Student: The target is bacterial holo-[acyl-carrier-protein] synthase: MIIGIGSDLIDIRRIEKTLARHGSRFTERVFTERERAKAESRKRQADTYAKRFAAKEACSKALGTGLSHGVFWRDMEVINLPSGKPTMSLTNGAEVRLQSMMPEGMKAVVHLSITDEYPMAQAFVIIEAVPA

The starting nanobody is: EVQLLESGGGLVQPGGSLRLSCAASGRTSDIFVMAWFRQAPGKERELVSEIDKPGDTKYADSVKGRFTISRDNSKNTLYLQMNSLKPEDTAVYYCNAGLLRGVDVSEYWGQGTLVTVSS

Predicted starting complex, target first:
Amino acid sequence: MIIGIGSDLIDIRRIEKTLARHGSRFTERVFTERERAKAESRKRQADTYAKRFAAKEACSKALGTGLSHGVFWRDMEVINLPSGKPTMSLTNGAEVRLQSMMPEGMKAVVHLSITDEYPMAQAFVIIEAVPA
Amino acid sequence: EVQLLESGGGLVQPGGSLRLSCAASGRTSDIFVMAWFRQAPGKERELVSEIDKPGDTKYADSVKGRFTISRDNSKNTLYLQMNSLKPEDTAVYYCNAGLLRGVDVSEYWGQGTLVTVSS
């Protein structure tokens, strides 16, 4: 059963500006080391950063907390499965919040979909409860 | 629209200690990182230490093990405990706050407090 949904739309040009002016200070505080390595391996780094930022925003909305109640940026990590499919890994306060939403005897499945068409990037997150 | 006010600077002998404070006021809820920078005469401003909203810290190599950054969220106050001070630590120390609204970052600076380490 669906227990949370969130979406976010972002203008990649705002990410480009922030990266140019603030660089690692922004990226190190919002993104994990793995996320930074992925983004910085791409020709258009800002596109990847924007998509991951949108994913984190969408996830925080699906959790119903935003970036509050112990839910921080790096606790919602975008990762890729071996197939290349993106998904989210939640840790610390984000994981605690996710588990608190689960009915007894159920486990969480987090679904992530990301797209971009310059200058826009978009992410959708659905949190599903399934039998454990 | 954040104001930062440093205090705690002064003259200290080598090997001594000082504690710097930075009181933050205004729209502090958007702060995602706070930091101490320093600038010695004739040198560029350099990062000394920073702490983010979850509490993760960073230190310049030159101060690791001697300086400790901390904060008191109830008072919106940033601290820098400086131990085993050396003459090369002599500088104006600046408080800095980074605010994040969406993806837009804004920076705010204090006026600075002078630390002099001399016999």

Tutor: All the structures and binding effects here are model predictions, so experiments might show something different.

Student: Numbering sequentially along each chain, what happens with the binder's Phe32 to Tyr, Asp56 to Leu and Val103 to Ile?

Tutor: Computed binding goes down, so the starting design stays the baseline. In CDR2, Leu56 gives up a salt bridge to the target's Arg74, a possible cost. Tyr32 in CDR1 still rests against the target's Arg29, and Ile103 in CDR3 keeps valine's contacts with the target's Ile10, Arg14, Ile15, Thr18 and Phe53.

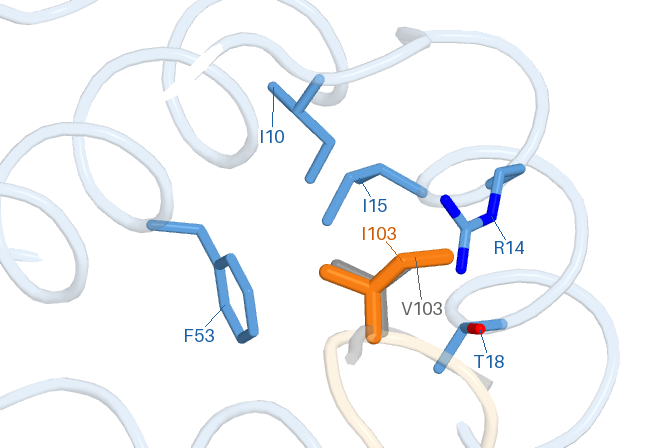
Val103 to Ile beside the target's Ile10, Arg14, Ile15, Thr18 and Phe53, with the old side chain gray, the new one orange and target residues blue. Here and below, any dashes link polar atoms that lie close in one sampled model; a bond that most other predictions lack is treated as absent in the text.

Student: What about Asp56 to Leu, Gly98 to Leu and Val103 to Ile?

Tutor: Computed binding goes up, and all three enter the baseline. Leu98 lies against the target's Arg25, where glycine made no lasting contact. Ile103 now also reaches the target's Phe26, and Leu56 trades the salt bridge for a backbone hydrogen bond with the target's Arg29. Compared with the previous round, Leu98 is present and Tyr32 absent, so either could matter.

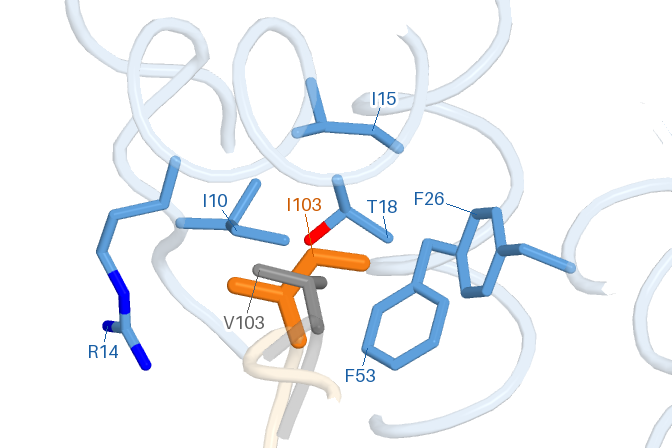
Val103 to Ile among the target's Ile10, Arg14, Ile15, Thr18, Phe26 and Phe53.

Student: And Ala35 to Asp, Leu56 to Phe and Ile103 to Trp?

Tutor: They are expected to hurt badly. Asp35 gains a salt bridge to the target's Arg25, but Phe56 only grazes its Arg29, and Trp103 loses the target's Ile15, Phe26 and the backbone hydrogen bond with Thr18. Tryptophan may be too bulky for this largely hydrophobic pocket.

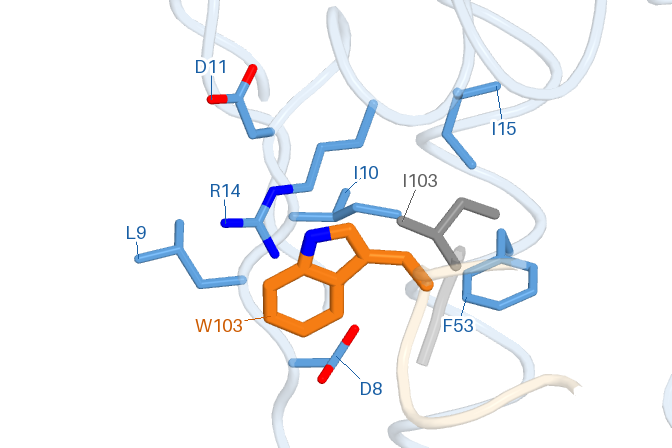
Ile103 to Trp near the target's Ile10, Arg14, Ile15 and Phe53.

Student: How do Ala35 to Glu, Glu50 to Asp and Leu100 to Tyr fare?

Tutor: Computed binding falls. Glu35 pairs with the target's Arg25, but the shorter Asp50 holds only Arg29, where glutamate bridged both arginines. Tyr100 hydrogen-bonds to the target's Arg25 backbone and exchanges its Phe53 for Val30. The new polar contacts apparently don't offset the losses.

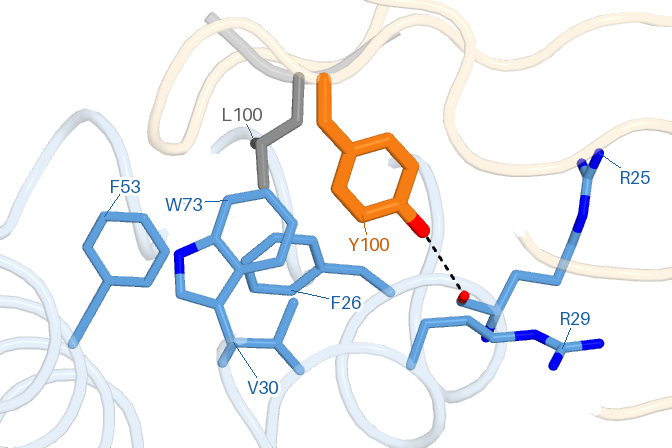
Leu100 to Tyr with the target's Arg25, Phe26, Val30, Phe53 and Trp73.

Student: What do Leu98 to Asn and Ile103 to Thr do?

Tutor: Computed binding goes down sharply, and the nanobody can't be placed reliably. Both replacements make a hydrophobic contact residue polar, which may undermine the packing against the target's Arg25 and in the pocket around its Ile15.

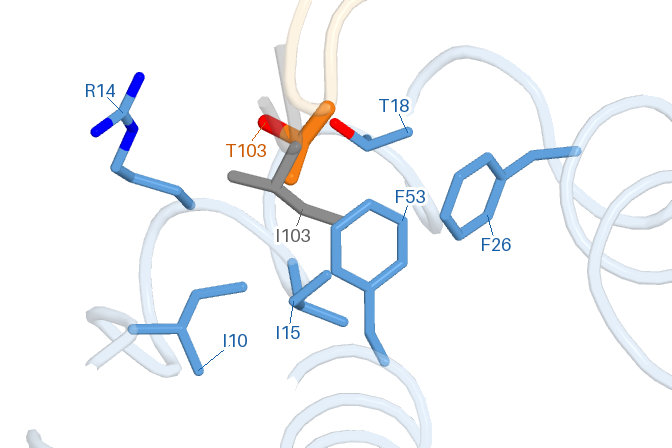
Ile103 to Thr with the target's Ile10, Arg14, Ile15, Thr18, Phe26 and Phe53.

Student: Suppose we take Asp52 to Ser and Gly102 to His?

Tutor: That is expected to hurt. His102 reaches the target's Asp8, Ile10 and Glu57, hydrogen-bonding to Asp8, where glycine made little contact. But neutral Ser52 forfeits salt bridges to the target's Arg29 and Arg74, plausibly the larger effect.

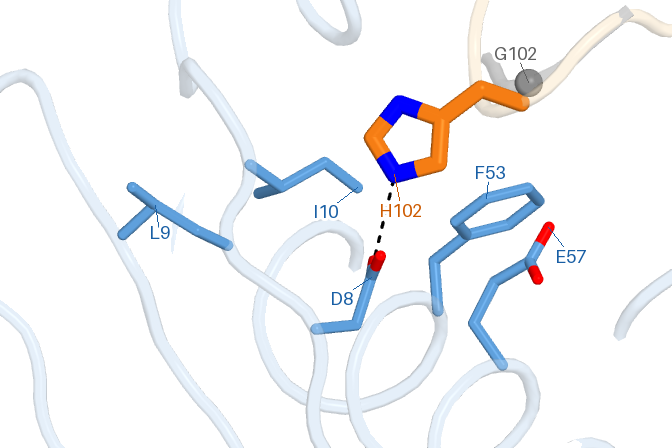
Gly102 to His beside the target's Asp8, Ile10 and Glu57.

Student: What comes of Glu50 to Pro with Val105 to Ile?

Tutor: Computed binding goes down. Pro50 still touches the target's Arg29 but has no charge to pair with it or Arg25, a likely cost. Ile105 meets the same target residues as valine: Thr18, His22 and Phe26.

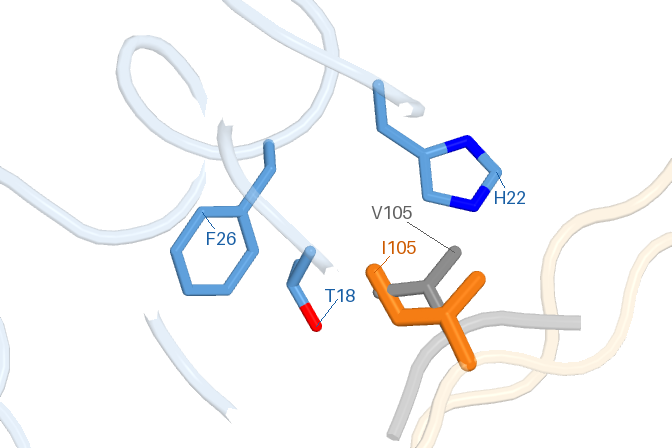
Val105 to Ile against the target's Thr18, His22 and Phe26.

Student: And Val105 to Lys with Glu107 to His?

Tutor: The pair is expected to hurt greatly, and no dependable binding arrangement emerges. Histidine removes the acid that paired with the target's Arg25, while lysine brings a positive charge to a packing position nearby. Either could be responsible.

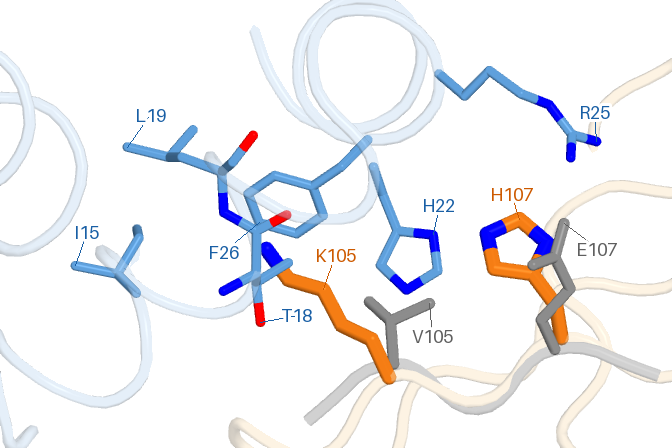
Val105 to Lys and Glu107 to His, laid onto the earlier design's pose, near the target's Thr18, His22, Arg25 and Phe26.

Student: How about Phe32 to Tyr and Val33 to Leu?

Tutor: These are expected to help, and both join the baseline. Tyr32 keeps the ring contacts with the target's Phe26 and Arg29 and adds a hydrogen bond to its Arg25 backbone. The longer Leu33 spans both arginines, whose side chains offer hydrocarbon surface as well as charge; valine reached only Arg29. Tyr32 lacked that hydrogen bond in the first round, so its value may depend on its neighbors.

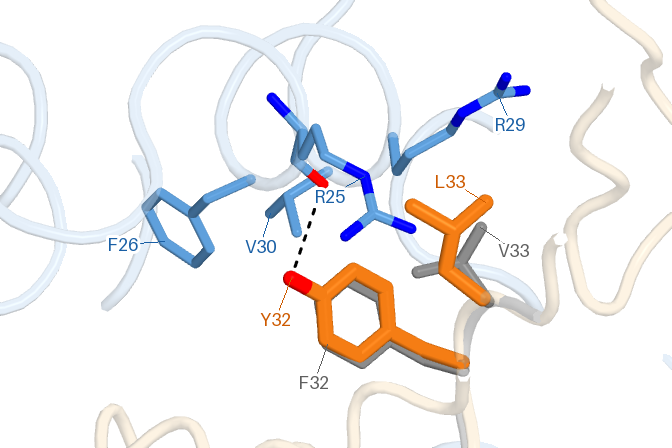
Phe32 to Tyr and Val33 to Leu with the target's Arg25, Phe26, Arg29 and Val30.

Student: What follows from Glu50 to Asp, Ile103 to Val and Val105 to Leu?

Tutor: Computed binding drops. Asp50 again misses the target's Arg25, and the smaller Val103 loses its Phe26. Leu105 keeps valine's partners, but the binder's Tyr32 loses its hydrogen bond. The blame can't be assigned to one replacement.

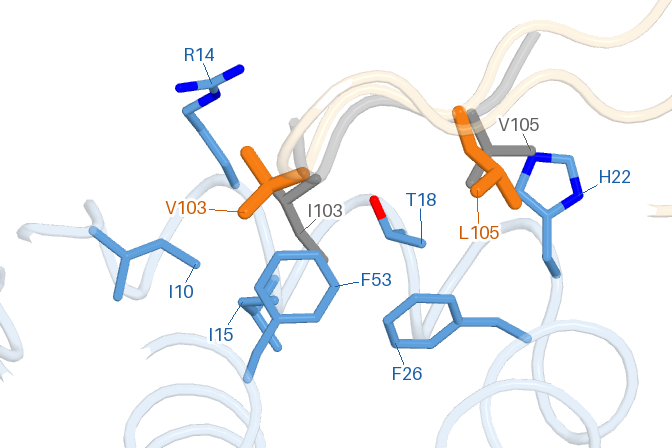
Ile103 to Val and Val105 to Leu near the target's Ile15, Thr18, His22, Phe26 and Phe53.

Student: And Val105 to Gln alone?

Tutor: It is expected to hurt. Glutamine finds no stable partner, whereas valine sat against the target's Thr18, His22 and Phe26. The binder's Tyr32 also switches its hydrogen bond from the target's Arg25 backbone to that of Trp73, suggesting a wider shift.

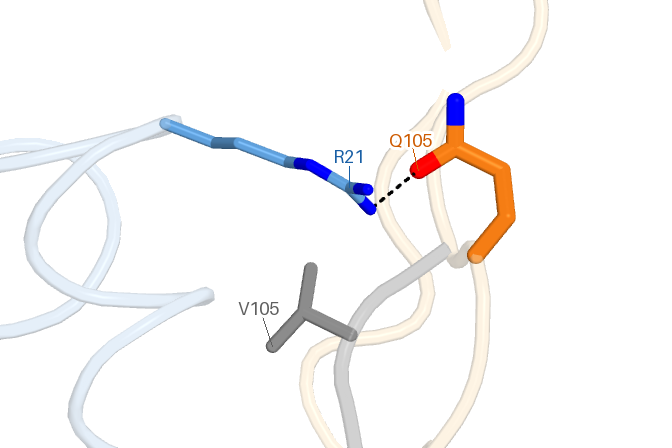
Val105 to Gln near the target's Arg21, with the old binder laid onto the new pose.

Student: What about Pro54 to Gly and Glu107 to Ala?

Tutor: Computed binding goes down steeply. Gly54 scarcely reaches the target's Phe72, which proline packed against, and Ala107 can't maintain the salt bridge to the target's Arg25. Glycine may also loosen CDR2.

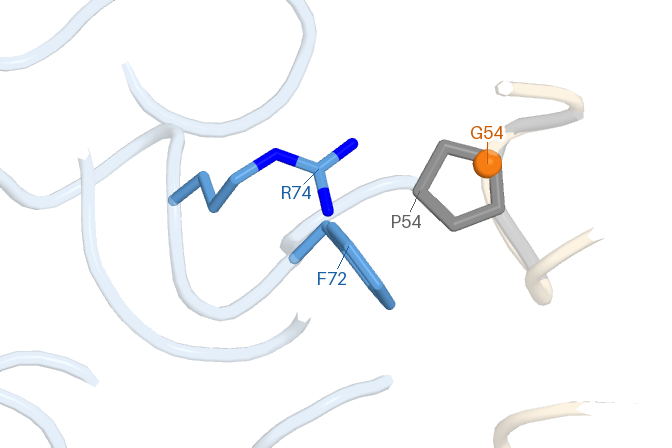
Pro54 to Gly beside the target's Phe72 and Arg74.

Student: What does Lys53 to Pro do?

Tutor: Computed binding goes up, and Pro53 is carried forward. Both residues lie against the target's Phe72, so the contacts don't explain the gain. Proline may stiffen CDR2, or removing a positive charge may suit this arginine-rich surface.

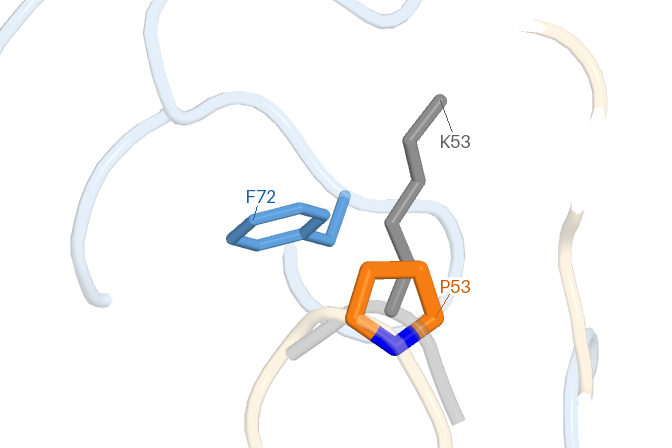
Lys53 to Pro beside the target's Phe72.

Student: How does Val105 to Asp fare?

Tutor: It is expected to hurt. Aspartate gains a salt bridge to the target's Arg21 and replaces packing against its His22 with a hydrogen bond, while the binder's Tyr32 loses its bond to the target's Arg25 backbone. The new polar contacts may not repay the cost of stripping water from a charge.

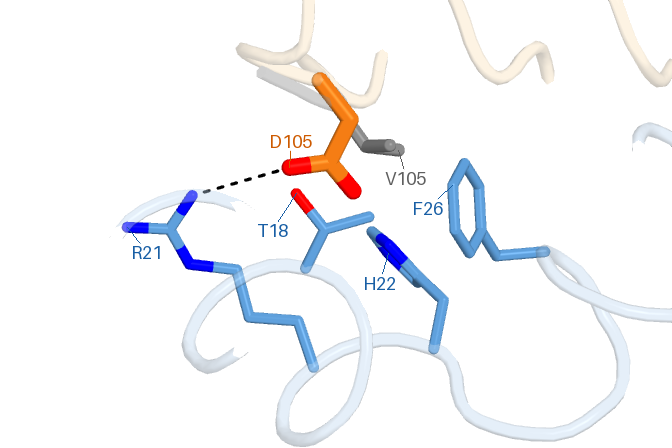
Val105 to Asp with the target's Thr18, Arg21, His22 and Phe26.

Student: And Asp52 to Phe?

Tutor: Computed binding falls a long way. The ring still touches the target's Arg29, but the salt bridges to it and Arg74 vanish, and the binder's Tyr32 and Leu33 lose their contacts with the target's Arg25. Together with the serine round, this suggests position 52 needs its negative charge.

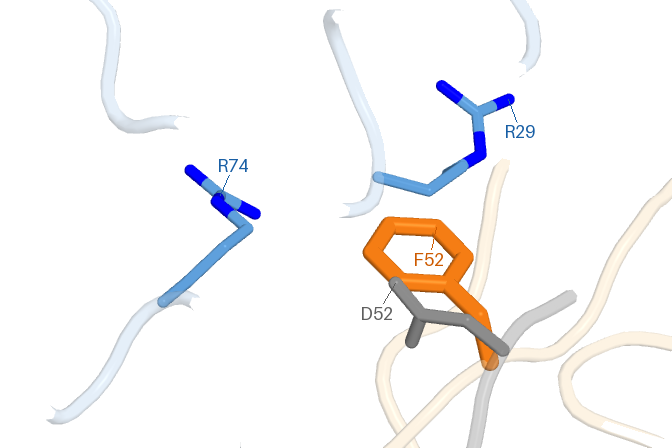
Asp52 to Phe with the target's Arg29 and Arg74.

Student: What happens with Leu56 to Pro, Leu98 to Trp and Asp104 to Met?

Tutor: They are expected to hurt severely, and the complex is too uncertain to read new contacts from. Methionine can't reproduce Asp104's salt bridge with the target's Arg14, tryptophan may crowd its Arg25, and proline could distort the backbone that bonded to its Arg29.

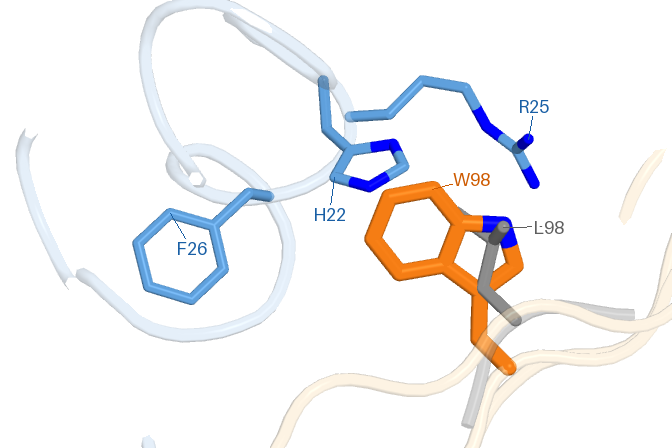
Leu98 to Trp near the target's His22, Arg25 and Phe26.

Student: And Ala35 to Val with Leu100 to Pro?

Tutor: Computed binding goes far down, with no trustworthy placement on the target. Ala35 hardly contacted the target, but Leu100 nestled among its Phe26, Phe53 and Trp73. Proline could sacrifice that packing and bend CDR3, though valine may contribute too.

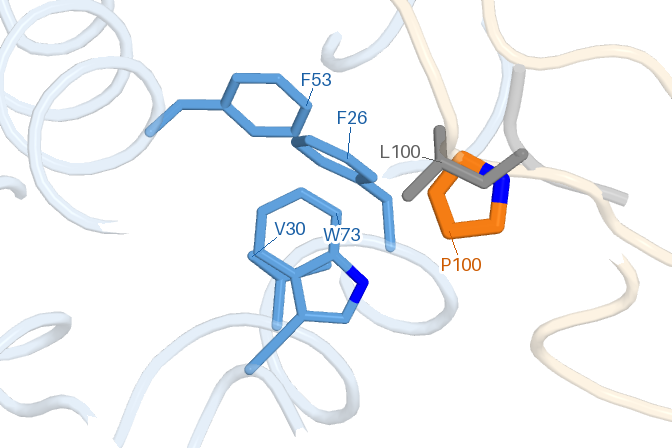
Leu100 to Pro among the target's Phe26, Val30, Phe53 and Trp73.

Student: What about Val105 to Leu alone?

Tutor: It is expected to hurt a great deal. Leucine keeps the target's Thr18 and His22 and adds Phe26, which valine doesn't reach in this baseline. Yet the binder's Leu100 loses the target's Phe26 and Phe53, so the extra bulk may displace a more valuable contact.

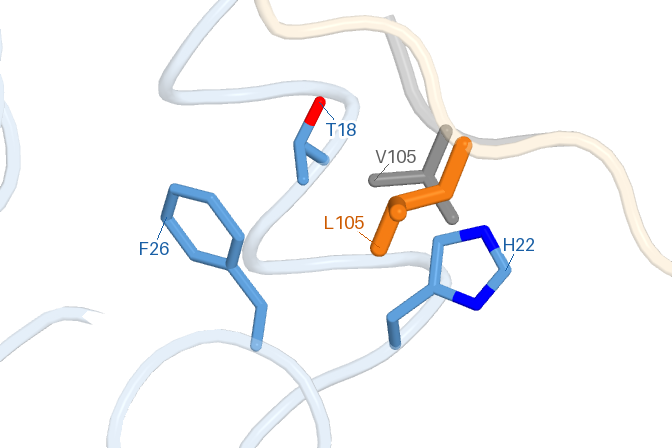
Val105 to Leu against the target's Thr18, His22 and Phe26.

Student: Which design comes out best overall?

Tutor: The one carrying Tyr32, Leu33, Pro53, Leu56, Leu98 and Ile103, with computed binding far above the start and a confidently predicted interface: EVQLLESGGGLVQPGGSLRLSCAASGRTSDIYLMAWFRQAPGKERELVSEIDPPGLTKYADSVKGRFTISRDNSKNTLYLQMNSLKPEDTAVYYCNALLLRGIDVSEYWGQGTLVTVSS

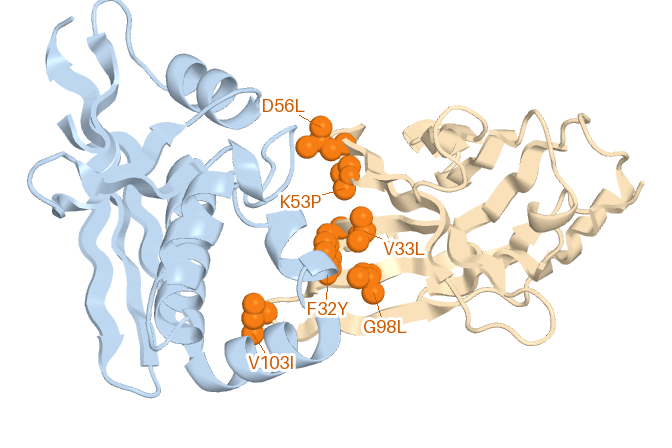
The whole final complex, with the target pale blue, the binder pale orange and side chains that differ from the start as orange spheres.

Student: So what does this target want from a binder?

Tutor: The predictions favor acids facing its arginines: binder Glu50 for the target's Arg25 and Arg29, Asp52 for Arg29 and Arg74, Asp104 for Arg14, and Glu107 for Arg25. Around the target's Arg25 and Arg29, they favor packing from binder Tyr32, Leu33 and Leu98, and against its Phe72, prolines at binder positions 53 and 54.

They also favor moderately sized aliphatic side chains in CDR3: Leu100 against the target's Phe26, Phe53 and Trp73, Ile103 in the pocket by its Ile10 and Ile15, and a compact Val105 against its Thr18 and His22.

They argue against removing those acids, shortening Glu50, putting tryptophan or polar residues at binder positions 98 and 103, or making position 105 larger or polar. The evidence is firmest for positions 52, 53 and 105, which are each changed alone; the rest is inferred from combined replacements.